The target is an aspartate/glutamate/uridylate kinase domain-containing protein from the TACK group.

Target sequence: MAHPRELRRLCLELERLMEERRLLIVPGGGLFADAVRSVDAQLGLTPRASHLMALMSMNAYGILLADLAPRARLIERLDEAELGSAIILPYYEASQDPGLPMGWEATGDAVAARFAERLGVKLLILLKDVDGLLDGRGGLIEEVEASRVKGWSCLDPVAPRIIERAGITCLVLNGLVEGRLTEALRGGRPTMTLIKP

Starting nanobody, numbered sequentially along its chain: QVQLVESGGGLVQPGGSLRLSCAASGISVSGNIVGWYRQAPGKQRELVARSILPFVLTYADSVKGRFTISRDNDKSTVYLQMNSLKPEDTAVYYCNIEPLIPGDRRGADSWGQGTQVTVSS

All structures and effects here are computed rather than measured, with each outcome drawn from a comparison of predicted interfaces.

## Step 1: positions 53 and 103

What happens when the starting nanobody takes Leu53Pro in CDR2 and Gly103Arg in CDR3?

Predicted binding is much weaker, so the starting design remains the current lead. Leu53 rests against the target's Leu123, while Gly103 has no consistent partner. The variant cannot be placed reliably, leaving its contacts unknown. Proline may distort CDR2 and remove a hydrophobic contact, but the arginine could also be responsible.

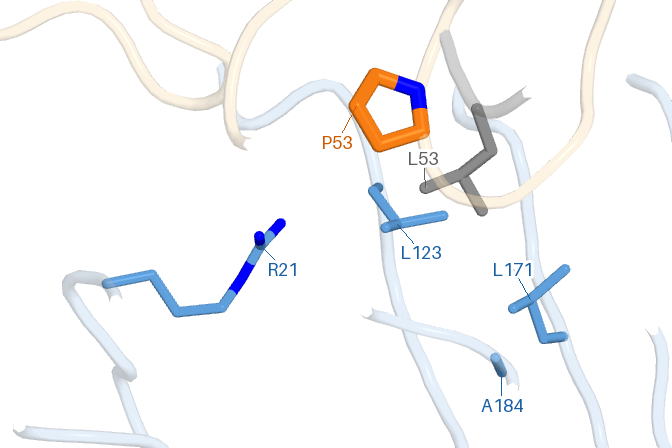
Leu53Pro is overlaid on the earlier pose near the target's Leu123 and Leu171, with the old side chain gray, the new one orange and target residues blue. Dashes in these pictures mark polar contacts in a single prediction; only those that persist from model to model count as bonds in the text.

## Step 2: positions 55 and 102

How does the nanobody fare with Phe55Tyr in CDR2 and Pro102Asn in CDR3?

The pair is computed to be highly unfavorable and is dropped. Phe55 lies across the target's Leu171, Gly187, Gly188, Arg189 and Met192, and Pro102 meets target Gly120. No dependable pose emerges. A tyrosine hydroxyl may be hard to bury here, and losing proline may loosen CDR3.

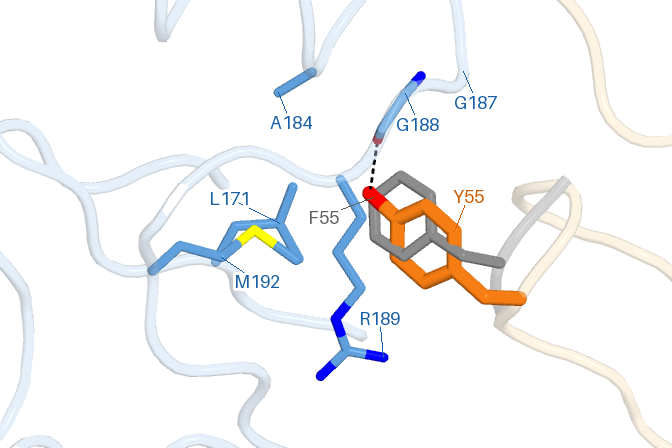
Phe55Tyr is shown with the target's Leu171, Gly187, Arg189 and Met192.

## Step 3: positions 50 and 56

What follows from two CDR2 mutations, Arg50Asn and Val56Asn?

Predicted binding is greatly reduced, and the lead stands. Arg50 sits near the like charge of target Lys122, while Val56 leans on target Thr169 and Leu194. The variant's position is uncertain. Any relief from repulsion may be outweighed by placing a polar amide against a hydrophobic patch.

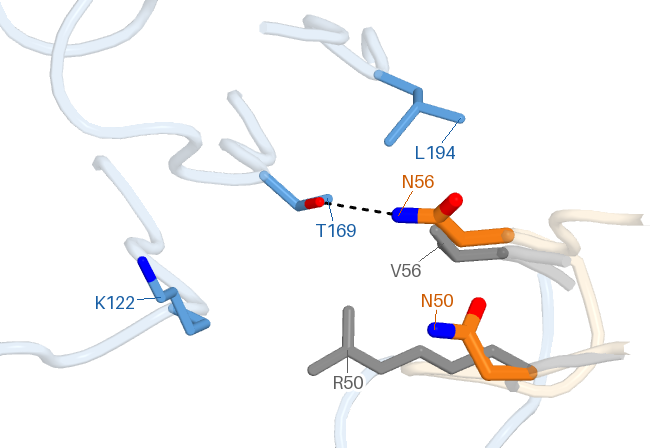
Arg50Asn and Val56Asn appear beside the target's Lys122, Thr169 and Leu194.

## Step 4: positions 53 and 100

What is the effect of Leu53Tyr in CDR2 with Leu100Gln in CDR3?

This variant is set aside, with far weaker predicted binding. Both leucines touch target Leu123, and Leu100 also forms a backbone-to-backbone hydrogen bond with target Lys122. The model finds no convincing replacement arrangement. Changing both hydrophobic partners of Leu123 at once may be too disruptive.

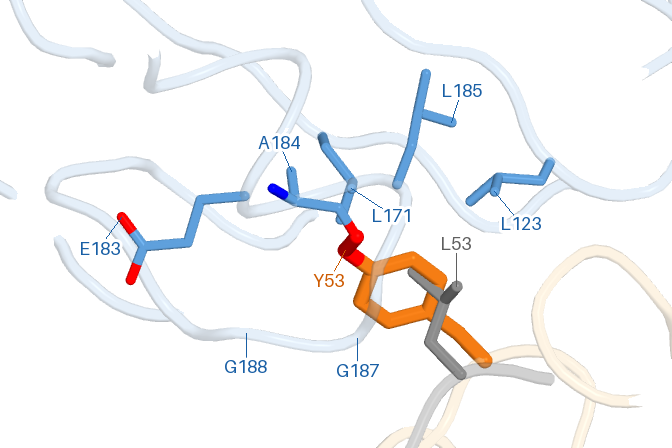
Leu53Tyr is drawn among the target's Leu123, Leu171, Ala184 and Leu185.

## Step 5: positions 52 and 55

How do Ile52Met and Phe55His, both in CDR2, affect the design?

They are computed to be strongly unfavorable and are not kept. Ile52 only grazes target Thr169, whereas Phe55 covers a broad patch. With no trustworthy pose for the variant, the smaller, more polar histidine ring is a plausible cause, though methionine is not cleared.

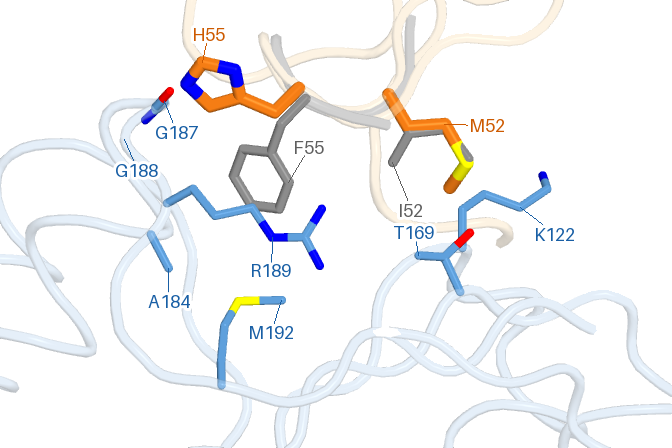
Phe55His and Ile52Met are superimposed on the earlier pose near the target's Thr169, Gly187 and Met192.

## Step 6: positions 53 and 55

What comes of pairing Leu53Phe with Phe55Ser in CDR2?

Predicted binding falls sharply, leaving the lead in place. The variant has no well-defined pose. Serine is too small to cover Phe55's patch on the target, and a ring at 53, where leucine meets target Leu123, apparently cannot compensate.

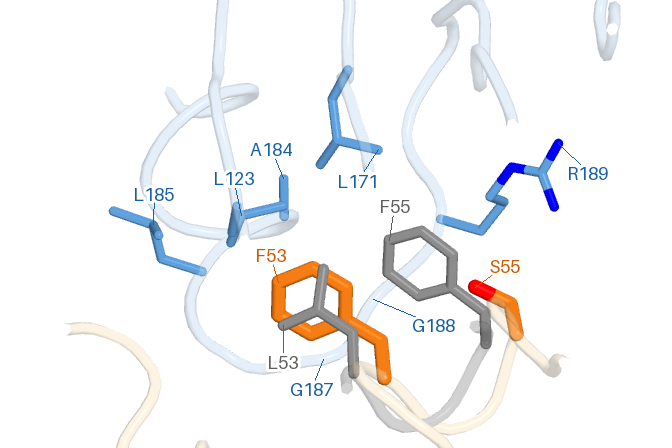
Phe55Ser and Leu53Phe are shown by the target's Leu123, Leu171 and Gly187.

## Step 7: positions 33 and 58

What happens with Ile33Leu in CDR1 and Thr58Asp in CDR2?

Predicted binding is improved, and this variant becomes the current lead. Leu33 lies against target Lys122 just as isoleucine did, and neither residue at 58 has a lasting target contact. Nearby, the binder's Ile52 settles onto target Leu123 and Thr169, while its Val56 leaves Thr169. The benefit may be indirect, since the mutated residues' own contacts do not explain it.

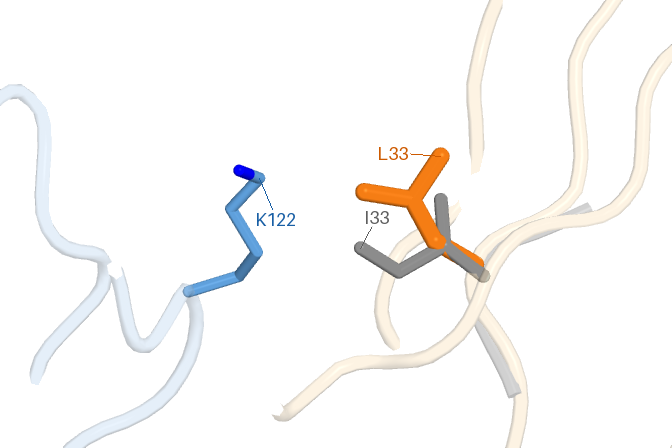
Ile33Leu is pictured beside the target's Lys122.

## Step 8: positions 55 and 102

How does the current lead respond to Phe55Trp in CDR2 and Pro102Gly in CDR3?

Predicted binding is far weaker, so neither mutation is retained. In the lead, Phe55 touches the target's Ala184, Gly187 to Arg189 and Met192, and Pro102 rests on target Gly120. The variant cannot be positioned reliably. Tryptophan may overfill the site, or glycine may make CDR3 too flexible.

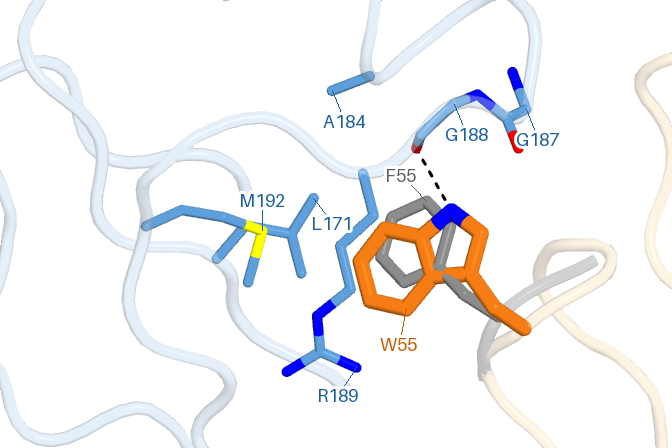
Phe55Trp is drawn with the target's Ala184, Gly187, Arg189 and Met192.

## Step 9: positions 31 and 104

What do Gly31Asp in CDR1 and Asp104Glu in CDR3 do?

Predicted binding is essentially unchanged, and the lead stays as it is. Gly31 only brushes target Arg21, whereas Asp31 packs against it and forms a salt bridge. Glu104 just reaches target Arg22, where aspartate had no regular partner. The new salt bridge may barely repay the cost of stripping water from its charges.

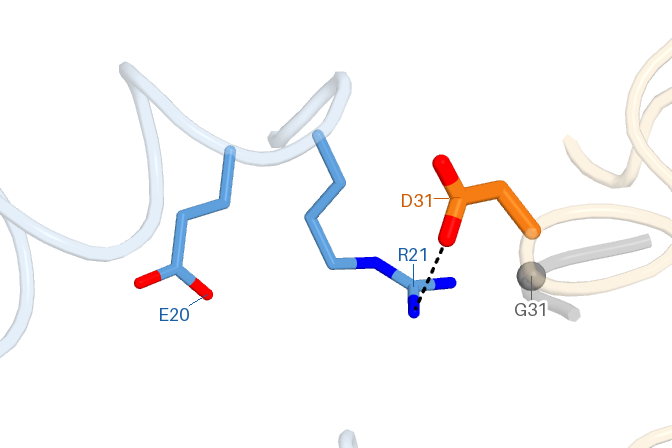
Gly31Asp appears next to the target's Glu20 and Arg21.

## Step 10: positions 31 and 100

What is the result of Gly31Ala in CDR1 with Leu100Ser in CDR3?

Predicted binding is stronger, and both mutations enter the current lead. Where glycine hardly met the target, Ala31 touches Leu185 and hydrogen-bonds through its backbone to Arg21. Ser100 gives up leucine's contact with target Leu123, keeps the backbone bond to Lys122 and adds a hydrogen bond to Arg21.

The binder's Ser30 also gains a backbone bond to Arg21. In CDR2, Ile52 and Leu53 leave target Leu123, Leu53 reaches Leu171, and Phe55 trades Ala184 for Leu194. Small side chains may let the loops settle around Arg21, though neither mutation can be credited alone.

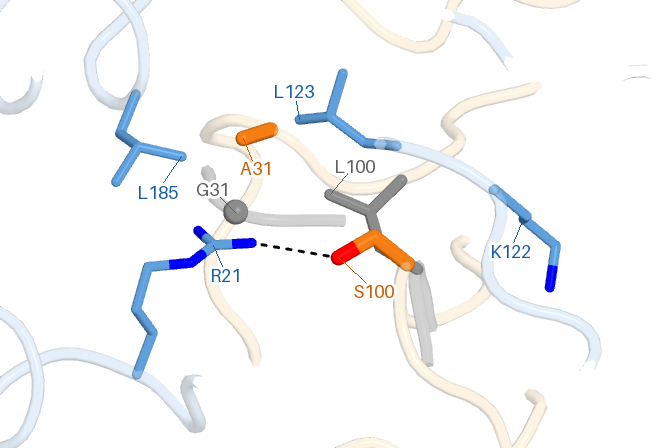
Leu100Ser and Gly31Ala are shown with the target's Arg21, Lys122, Leu123 and Leu185.

## Step 11: positions 31 and 101

How does the design fare with Ala31Met in CDR1 and Ile101Ser in CDR3?

The combination is computed to be very unfavorable and is discarded. Met31 keeps alanine's contacts and adds target Glu20 and Arg186, but Ser101 loses isoleucine's hold on target Arg22, Leu24 and Val121. The pose shifts: the binder's Ile52 and Leu53 regain target Leu123, while Ser30, Leu33 and framework Asn73 lose contacts with target Arg21, Lys122 and Arg186, respectively. Losing a hydrophobic anchor at 101 is a likely cause, although methionine's bulk could also displace the binder.

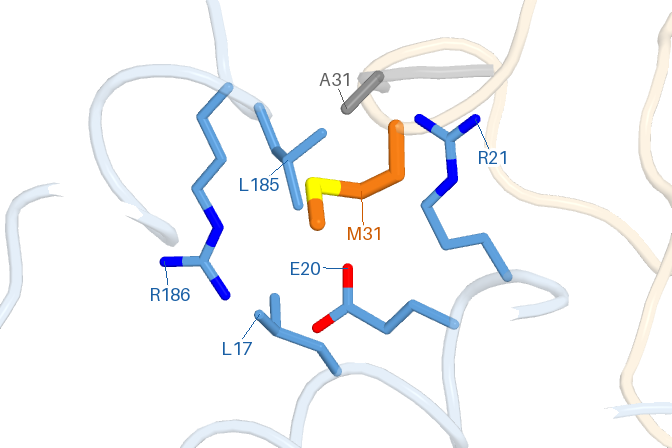
Ala31Met is shown near the target's Glu20, Arg21, Leu185 and Arg186, with the old binder overlaid on the new pose.

## Step 12: positions 99 and 104

What follows from Pro99Tyr and Asp104Gln in CDR3?

Predicted binding is heavily reduced, and the lead is retained. Pro99 makes a backbone hydrogen bond to target Lys122, while Asp104 skims target Arg22. No credible pose is found for the variant. Proline may hold the loop in shape for that bond, though the lost negative charge could matter too.

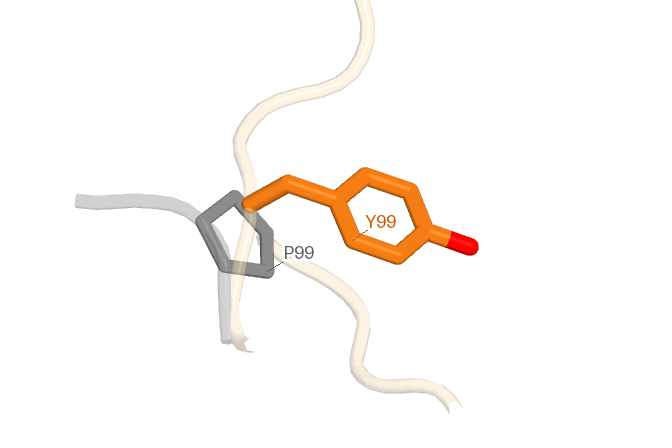
Pro99Tyr is placed on the earlier pose, with no target residue close enough to be drawn.

## Step 13: positions 31 and 54

What happens with Ala31Gly in CDR1 and Pro54Ala in CDR2?

Much weaker predicted binding rules this pair out, and its pose is unresolved. Glycine removes the methyl group that meets target Leu185, and alanine replaces the ring lying on target Gly187. Earlier leads tolerate Gly31, which suggests that Pro54 matters, perhaps by shaping the turn that presents Phe55.

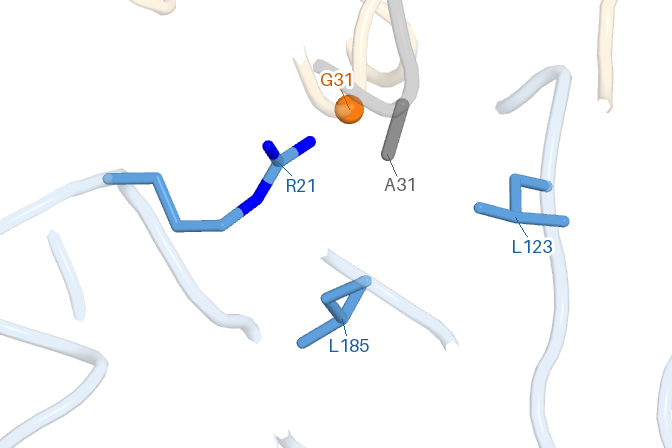
Ala31Gly is overlaid on the earlier pose beside the target's Arg21, Leu123 and Leu185.

## Step 14: positions 100 and 101

How do Ser100Asp and Ile101Lys in CDR3 affect the design?

They are computed to be highly unfavorable, so the lead holds. Ser100 hydrogen-bonds to target Arg21 and Lys122, and Ile101 nestles against target Arg22, Leu24 and Val121. The variant lacks a reliable pose. Lysine would bring positive charge to a hydrophobic site beside an arginine, a plausible mismatch, while aspartate's share is unknown.

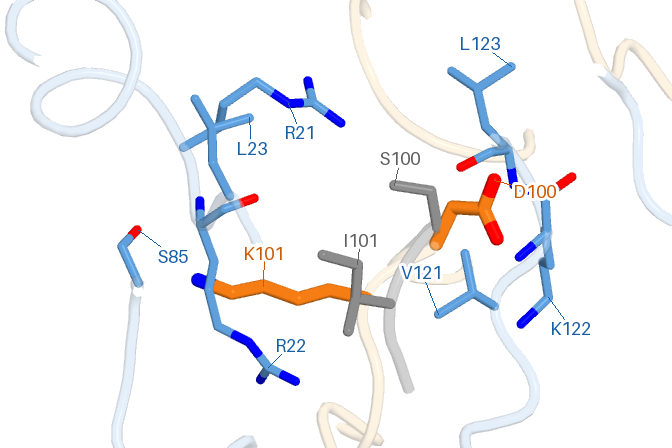
Ser100Asp and Ile101Lys are superimposed on the earlier pose near the target's Arg21, Arg22, Val121 and Lys122.

## Step 15: positions 28 and 103

What comes of Ser28Leu in CDR1 with Gly103Asn in CDR3?

The pair is computed to be favorable and is carried into the current lead. Ser28 has no persistent target contact, but Leu28 packs against target Glu20 and Arg21, whose carbon stems can offer a nonpolar surface. Gly103 grazes target Arg22 and Glu82, and Asn103 grazes only Arg22. The added leucine packing is the likelier explanation, though it is not tested separately.

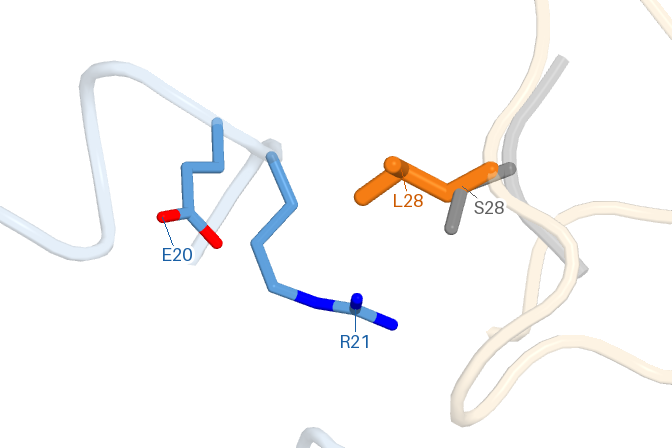
Ser28Leu is pictured with the target's Glu20 and Arg21.

## Step 16: positions 56 and 98

What is the effect of Val56Phe in CDR2 and Glu98Asp in CDR3?

Predicted binding drops steeply, and both are left behind. Val56 touches target Leu194, while Glu98 lies along target Lys122 and forms a salt bridge with it. The variant's placement is uncertain. Phenylalanine may be too bulky, or aspartate too short to preserve the bridge.

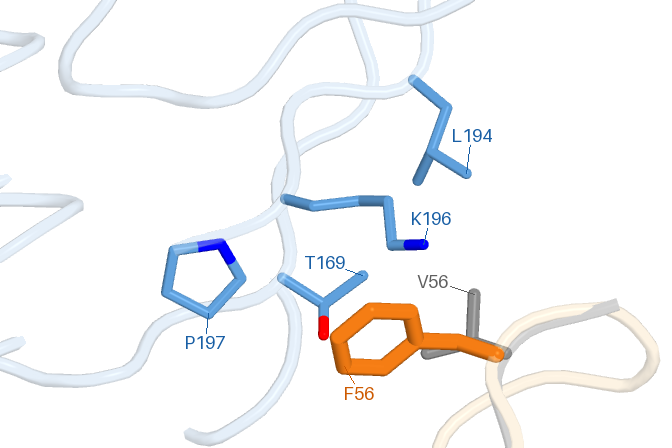
Val56Phe is laid over the earlier pose near the target's Thr169, Leu194 and Lys196.

## Step 17: positions 30 and 53

How does the lead respond to Ser30Met in CDR1 and Leu53Val in CDR2?

Predicted binding is weaker, so the lead is kept. Met30 preserves serine's contacts with target Arg21 and Arg186, and adds packing on Arg21 and Leu185. Val53 loses target Leu171 and only brushes Leu123. Elsewhere, the binder's Ala31 leaves Leu185, Phe55 reaches Leu171 and Ser100 regains a hydrogen bond to Arg21. Methionine may merely take over alanine's contact while valine leaves a gap.

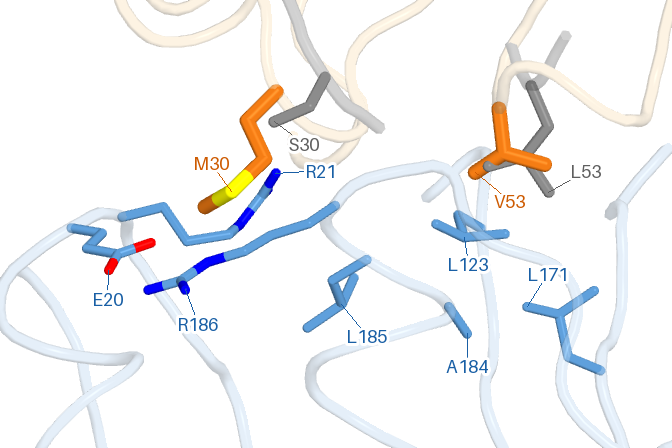
Ser30Met and Leu53Val are drawn among the target's Arg21, Leu123, Leu171, Leu185 and Arg186.

## Step 18: positions 30 and 102

What happens with Ser30Asn in CDR1 and Pro102Trp in CDR3?

Predicted binding is greatly reduced, and the variant is not adopted. Ser30 meets target Arg21 and Arg186, while Pro102 rests on target Gly120 and bonds through its backbone to Arg22. No dependable pose results. As with asparagine and glycine at 102, losing proline's rigidity may be the problem, though the partner mutation could contribute.

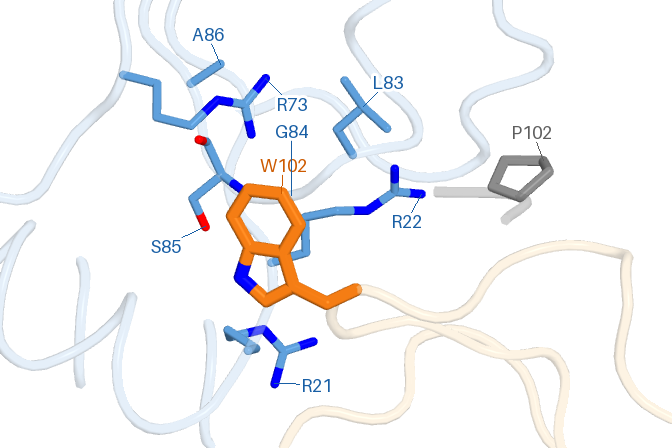
Pro102Trp is overlaid on the earlier pose near the target's Arg21, Arg22 and Ser85.

## The final design

The best design overall comes from step 15 and carries Ser28Leu, Gly31Ala, Ile33Leu, Thr58Asp, Leu100Ser and Gly103Asn. Its predicted binding is much stronger than the starting nanobody's, with moderate confidence in the modelled interface.

Final sequence: QVQLVESGGGLVQPGGSLRLSCAASGILVSANLVGWYRQAPGKQRELVARSILPFVLDYADSVKGRFTISRDNDKSTVYLQMNSLKPEDTAVYYCNIEPSIPNDRRGADSWGQGTQVTVSS

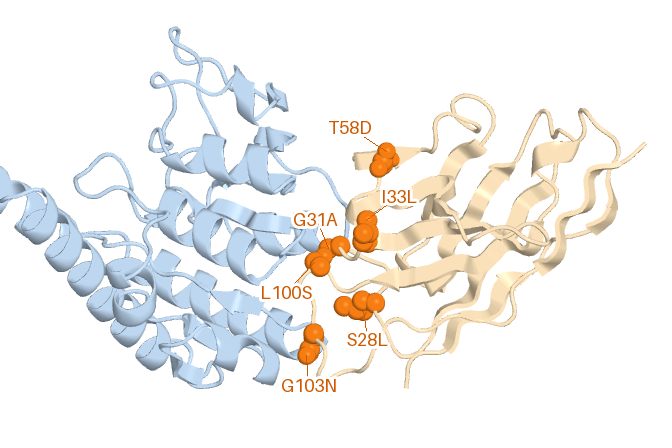
The whole final complex shows the target in pale blue and the binder in pale orange, with side chains that differ from the start as orange spheres.

## What this target wants

In CDR2, the predictions favor closely fitted hydrophobic side chains: Ile52 on target Thr169, Leu53 on Leu171, Pro54 on Gly187, Phe55 on Arg189, Met192 and Leu194, and Val56 on Leu194.

In CDR3, they favor Glu98's salt bridge to target Lys122, backbone bonds from Pro99 and a small Ser100 to the same residue, a hydrophobic Ile101 against target Arg22 to Leu24 and Val121, and a rigid Pro102 on target Gly120.

In CDR1, they favor leucine at 28 against target Glu20 and Arg21, small residues at 30 and 31 by target Arg21, Leu185 and Arg186, and Leu33 on target Lys122. Framework Asn73 adds a hydrogen bond to the backbone of target Arg186.

The predictions argue against replacing Phe55 or the three interface prolines, resizing Leu53 or Val56, shortening Glu98, and putting polar side chains at 56 or 101. Because every step changes two residues, these preferences are inferred from pairs and are firmest where several variants agree.